The target is a bacterial DUF402 domain-containing protein.

Target sequence: MSSPRSITVKLVKPEKNQVVTYCARVIRATPEYALVRAVWDHPRLDLGYVTFEPGDVFFEHFYADRWYNVFELRSATGMLKGWYCNVTRPAIISSETIISEDLDLDLFVSAERDRVMRLDVEEFEARGLAQRDPHVYAAACAALEELERLAGAGAPPFCV

Starting binder sequence: MRRLDADELRRMLGDDEEYREIRELIERYRQASGEEAERIAKEIKRLLFEFFFGSFGFLFKVVDRLFR

Modelled complex:
Amino acid sequence: MSSPRSITVKLVKPEKNQVVTYCARVIRATPEYALVRAVWDHPRLDLGYVTFEPGDVFFEHFYADRWYNVFELRSATGMLKGWYCNVTRPAIISSETIISEDLDLDLFVSAERDRVMRLDVEEFEARGLAQRDPHVYAAACAALEELERLAGAGAPPFCV
Amino acid sequence: MRRLDADELRRMLGDDEEYREIRELIERYRQASGEEAERIAKEIKRLLFEFFFGSFGFLFKVVDRLFR
């Protein structure tokens, strides 16, 4: 196994004064786009709309020019289980880190793309972004709509 | 006020042995009230983050959904 490199991912949640840091294996990284890989090596966890099983693999797509990321979930045997998408500020990608600021707005897309679920909409609206920072609010809403369009069309990164 | 959706968390975890400590705290949470319930809920949240440490950043969003 060639285990080329790790990159540190920093997921920032300023409204909750939280930073979550983890290491992931780099598959591909440029200043505009990173694809990293993580393995679920914990016991089964059932979210209702998707279940994580030991050996499941997340392929995590980060974009420096889009207001979202997309986490593609596959089983240990490669079967697609769905996509978990986070609305974020565009990622800051360097050789050592990926910084992604979360905006509390999520989308889950089923493997068949026939179930598209908006998550945390009430929490997002409660932040008052529409008044405090209308540019960020508009960008976040547009990102969610764009994710829905891409998923419905089967376009990258939702192509299979 | 941050209330834990204890029933949903219990369902999510199931019976796997590695989740035993968290399940025990869920039971203590169900039997507690007021400030003690809040302290146990914060401890559960802390343990969930520590248990999944370094695995998946988006998981804190899943955990946060359990606390309203």

All structures and effects described here are computed predictions, and none has been checked by experiment.

## Arg65 to Ile

Binding is first examined for the binder's Arg65 to Ile variant, and the predicted result is a loss relative to the running best, here the starting design. Arg65, in helix 4, lies against target Leu119 and forms a salt bridge with target Asp120. The short, uncharged isoleucine only grazes that aspartate, so the lost pairing may contribute.

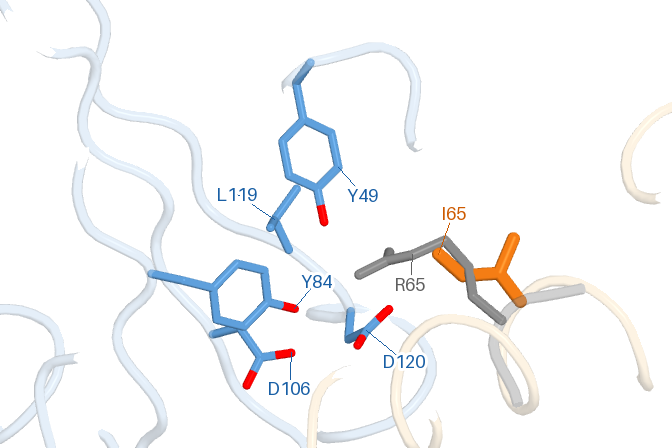
Arg65 to Ile, with the old side chain in gray, the new one in orange, and target residues, including Leu119 and Asp120, in blue. Throughout, dashed lines are the polar contacts of just the one model drawn; the description keeps to bonds found in a majority of the models.

## Lys61 to Ser

With Lys61 to Ser, predicted binding stays about where it was. This helix 4 lysine forms salt bridges with target Asp102 and Asp106 and a hydrogen bond with target Asn86. Serine gives these up, but new hydrogen bonds, from serine to target Lys13 and from binder Arg65 to target Tyr49, may compensate. Lysine is retained.

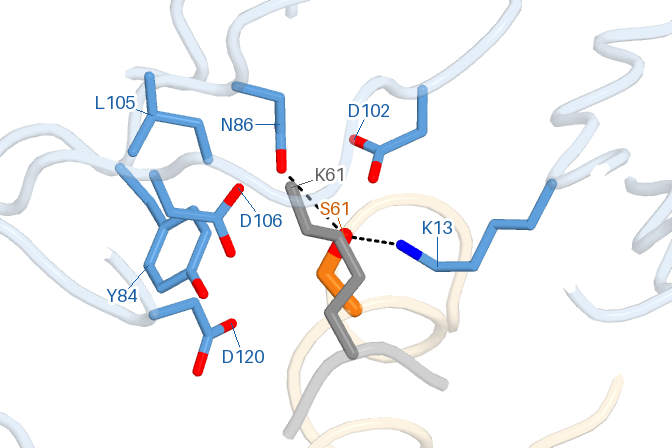
Lys61 to Ser, with target Lys13, Asn86, Asp102 and Asp106.

## Met12 to Leu

In silico, Met12 to Leu should lower affinity sharply. Both residues make a backbone hydrogen bond from helix 1 to target Asp46, but methionine rests against target Leu45 and Asp46, whereas leucine meets target Leu47 instead. The flexible, unbranched methionine probably follows this target loop more closely.

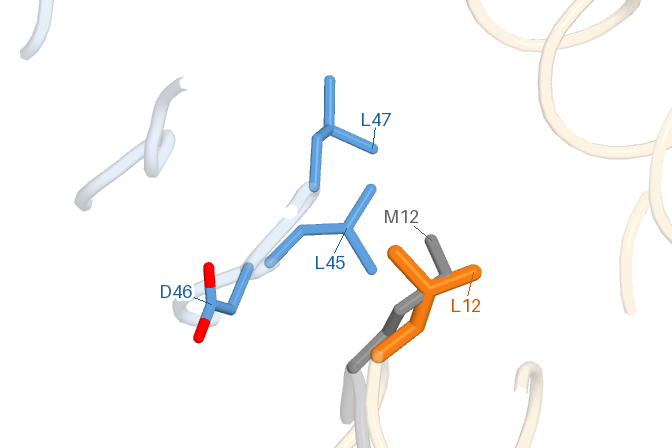
Met12 to Leu, with target Leu45, Asp46 and Leu47.

## Phe49 to Thr

The Phe49 to Thr variant is predicted to engage the target about as strongly as the running best does. Neither side chain at this helix 3 position makes a lasting contact with the target, which plausibly explains the tolerance. The mutation is not carried forward.

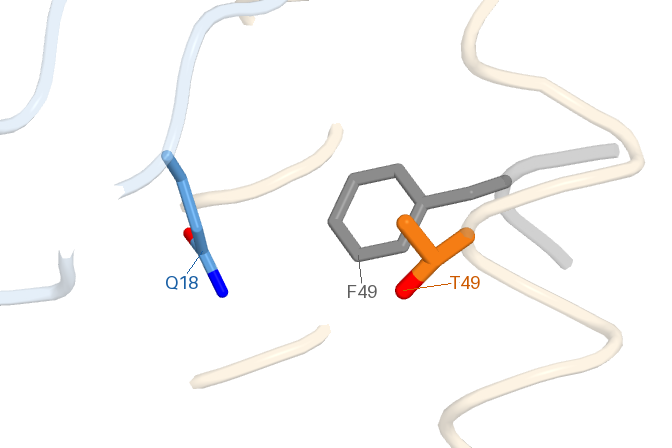
Phe49 to Thr, with target Gln18.

## Leu13 to Phe

In the Leu13 to Phe variant, the binder's modelled hold on the target is weaker. Leu13, in helix 1, only brushes target Arg44 and Leu45. Phenylalanine presses against the latter, but binder Arg11 and Tyr19 lose their hydrogen bonds to the backbone of target Asp46 and Arg44, respectively. The larger ring appears to disturb its neighbours.

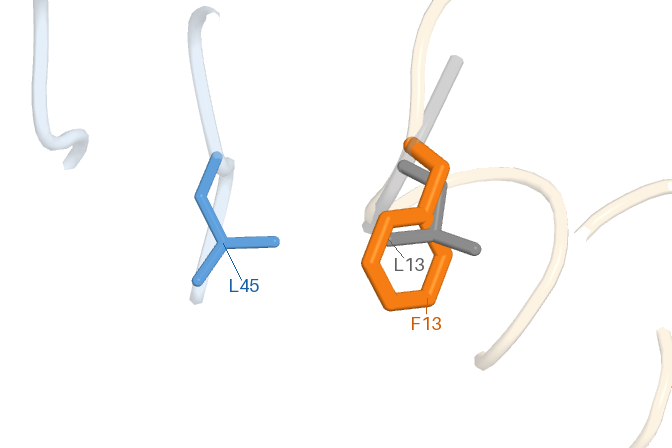
Leu13 to Phe, with target Leu45.

## Leu13 to Trp

For the Leu13 to Trp variant, the computed result is a large loss relative to the running best. Leucine's light contact with target Arg44 and Leu45 has no counterpart to inspect, because the variant cannot be placed reliably on the target. Crowding by the bulky indole is therefore only a conjecture.

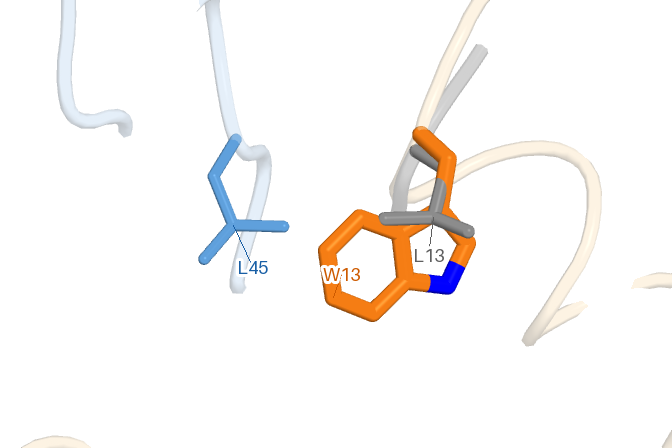
Leu13 to Trp, with target Leu45.

## Phe52 to Trp

When it comes to binder Phe52 to Trp, predicted binding is essentially unchanged. From helix 3, either ring sits against target Trp40, His42 and Leu45, suggesting room for either aromatic. Nearby, binder Phe51 gains a backbone hydrogen bond to target His42, while binder Tyr19 loses its bond to target Arg44. Phenylalanine stays.

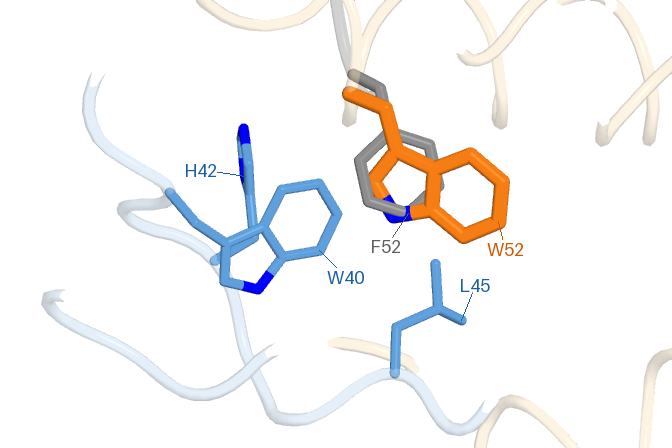
Binder Phe52 to Trp, with target Trp40, His42 and Leu45.

## Arg65 to Leu

In silico, Arg65 to Leu should lower affinity for the target. Leucine makes no persistent contact to replace arginine's with target Leu119 and Asp120. Elsewhere in helix 4, binder Phe58 and Leu59 lose some packing, and binder Asp64 comes near the like charge of target Asp104. Any of these changes could contribute.

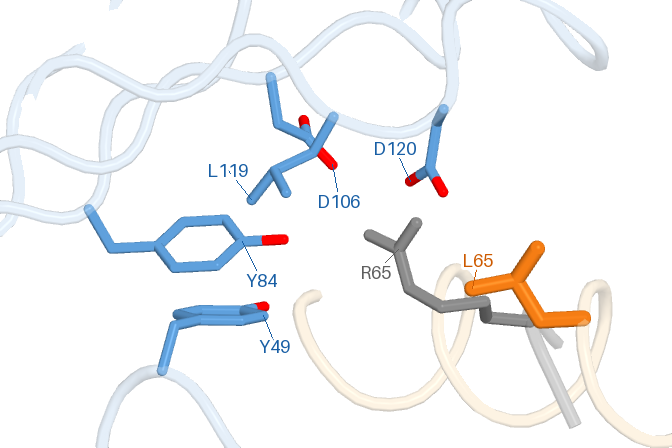
Arg65 to Leu, with target Leu119 and Asp120.

## Leu59 to Ile

The Leu59 to Ile variant is expected to engage the target more strongly than the running best does, and it takes that place. Leucine, in helix 4, contacts target Trp40, and isoleucine keeps this contact while also reaching target Phe52. Moving the branch point toward the backbone seems to fit the same hydrophobic volume better against these aromatic residues.

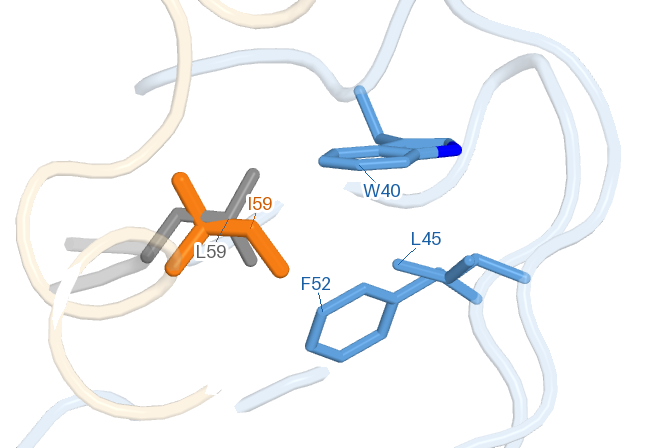
Leu59 to Ile, with target Trp40, Leu45 and Phe52.

## Arg65 to Ile, revisited

In the Arg65 to Ile variant, now carrying Ile59, the binder's predicted hold is about unchanged. Arginine here forms salt bridges with target Asp106 and Asp120 and a hydrogen bond with target Tyr84, whereas isoleucine scarcely reaches Asp120. The contacts do not explain why this mutation is now tolerated. Arginine is kept.

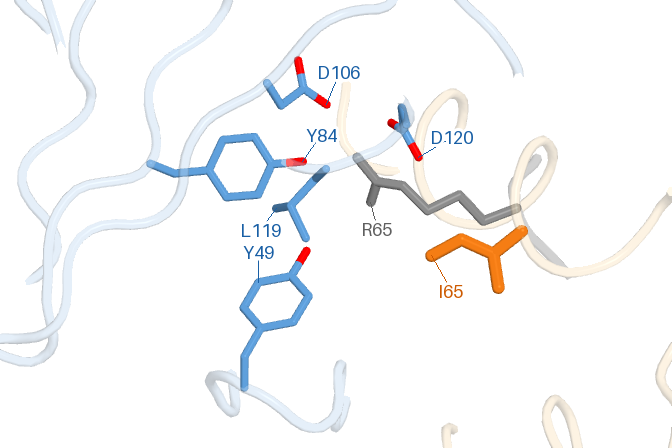
Arg65 to Ile, with target Tyr84, Asp106 and Asp120.

## Arg65 to His

Binding is next examined for Arg65 to His, and the prediction is a loss relative to the running best. Histidine hydrogen-bonds to target Asp120 but lacks arginine's salt bridges and its bond to target Tyr84. Shorter reach and little charge may matter, although they cannot be the whole explanation, since isoleucine is tolerated in the same background.

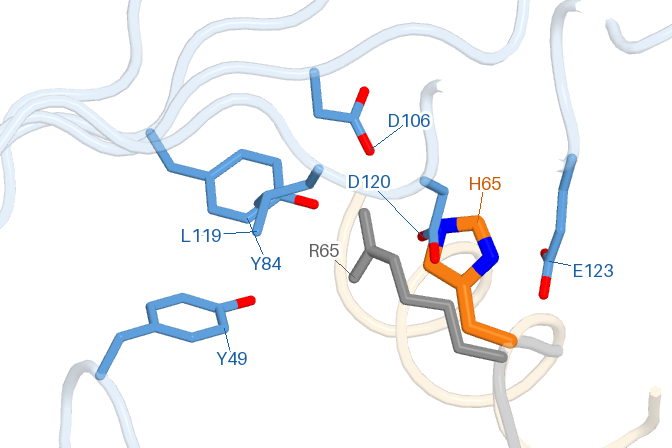
Arg65 to His, with target Tyr84, Asp106 and Asp120.

## Glu18 to Tyr

With Glu18 to Tyr, modelled binding gets worse. Both side chains lie against target Pro43 from helix 2, so the ring finds no new partner. Target His42 exchanges a hydrogen bond with binder Ser55 for one with the backbone of binder Phe51, which offers no clear reason for the loss.

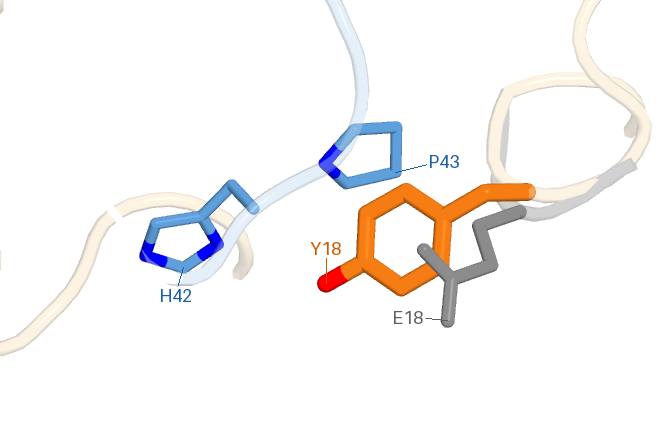
Glu18 to Tyr, with target His42 and Pro43.

## Leu13 to Trp, revisited

In silico, Leu13 to Trp in the Ile59 background should greatly lower affinity. Tryptophan leans on target Leu45, which leucine only skims. As with phenylalanine, binder Arg11 and Tyr19 lose hydrogen bonds to the target backbone, and binder Met12 loses its packing against target Asp46. Extra bulk here probably pushes the binder off its fit with this loop.

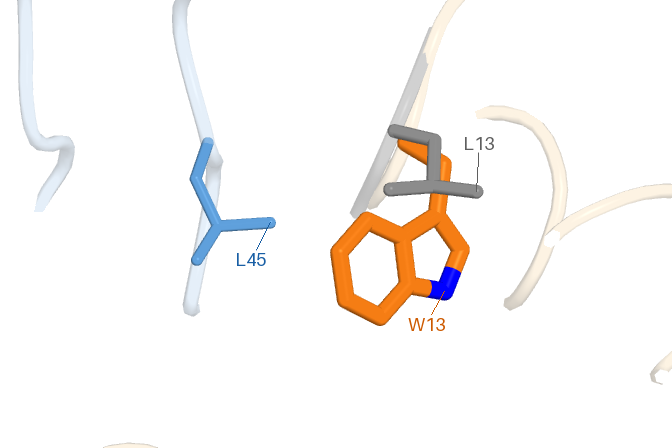
Leu13 to Trp, shown beside target Leu45.

## Phe58 to Leu

The binder's Phe58 to Leu variant is predicted to engage the target more strongly, and becomes the running best, with Ile59 retained. The helix 4 phenylalanine contacts target Phe52, Phe58, Phe71 and Tyr84, of which leucine keeps only Phe58 and Tyr84. Meanwhile, binder Ser55 and Phe56 gain packing against target Trp40 and Asp56, respectively. The smaller side chain may let the adjacent binder loop settle closer, outweighing the contacts surrendered.

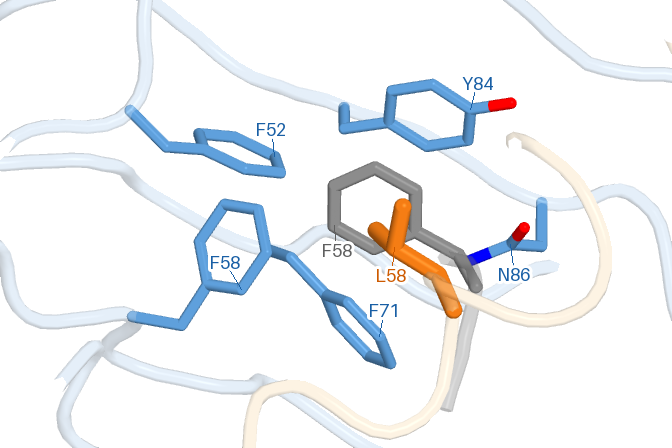
Binder Phe58 to Leu, with target Phe52, Phe58, Phe71 and Tyr84.

## Phe60 to Ala

In the Phe60 to Ala variant, the binder's computed hold is weaker. The helix 4 ring covers Val20 on a target strand, whereas alanine makes only glancing contact with target Lys13, Gln18 and Val20. Binder Phe56 also loses part of its packing. A methyl group is probably too small to bury this surface.

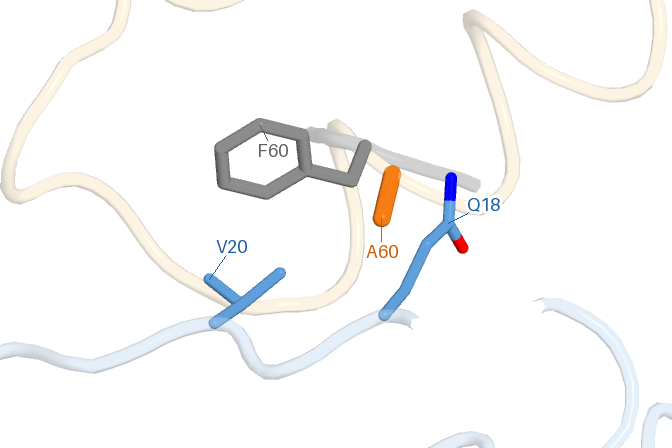
Phe60 to Ala, with target Gln18 and Val20.

## Lys61 to Arg

For Lys61 to Arg, the predicted result is a loss relative to the running best. Arginine preserves the salt bridges with target Asp102 and Asp106, but loses the hydrogen bond to target Asn86 and approaches the positive target Lys13. Since serine drops that bond without penalty in the starting design, repulsion or bulk is the likelier cause.

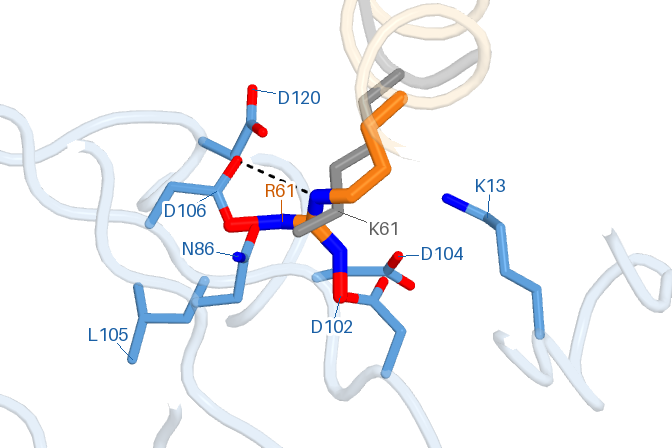
Lys61 to Arg, with target Lys13, Asn86, Asp102 and Asp106.

## Ser55 to Thr

When it comes to Ser55 to Thr, expected binding stays about level. In the loop before helix 4, threonine keeps serine's contact with target Trp40, touches target His42 and hydrogen-bonds to the backbone of target Val39. These additions bring no evident benefit, and serine remains.

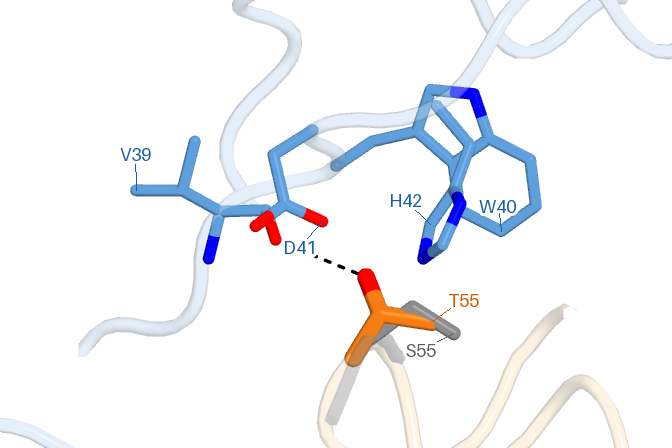
Ser55 to Thr, with target Val39, Trp40 and His42.

## The resulting design

The best design overall carries Leu59 to Ile and Phe58 to Leu. It is predicted to bind far better than the starting design, and its interface is modelled with confidence.

Final binder sequence: MRRLDADELRRMLGDDEEYREIRELIERYRQASGEEAERIAKEIKRLLFEFFFGSFGLIFKVVDRLFR

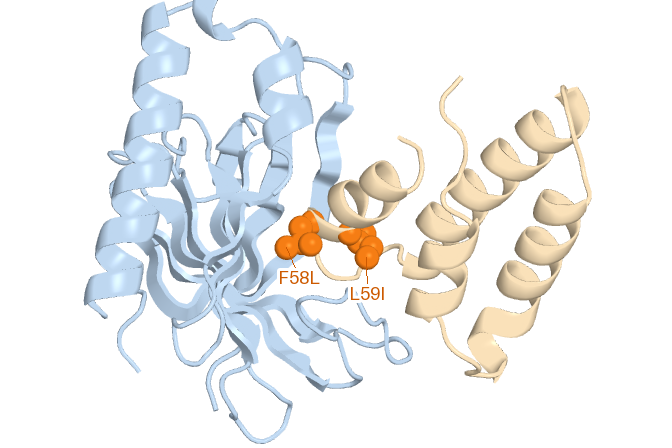
The final complex, with the target in pale blue, the binder in pale orange, and the mutated side chains, Leu58 and Ile59, as orange spheres.

The predictions favor a binder that meets the target's aromatic surface, around Trp40, Phe58 and Tyr84, with well-fitted hydrophobic side chains. On the binder, this means leucine at 58, isoleucine at 59 and either phenylalanine or tryptophan at 52, alongside Phe56, which makes broad contact but is never varied. Binder position 60 does better with a ring than with alanine against target Val20.

Along the target loop from Pro43 to Asp46, the predictions favor binder Met12, Leu13 and Glu18, with the hydrogen bonds from binder Arg11 and Tyr19 intact. The target's acidic patch of Asp102, Asp106 and Asp120 suits binder Lys61 and Arg65, although neither charge is indispensable in every background. The changes to avoid are, above all, bulky aromatics at 13 and leucine at 12, and also tyrosine at 18, arginine at 61, and leucine or histidine at 65. On this target, a side chain that leaves its neighbours well seated appears to be worth more than one that simply adds contacts.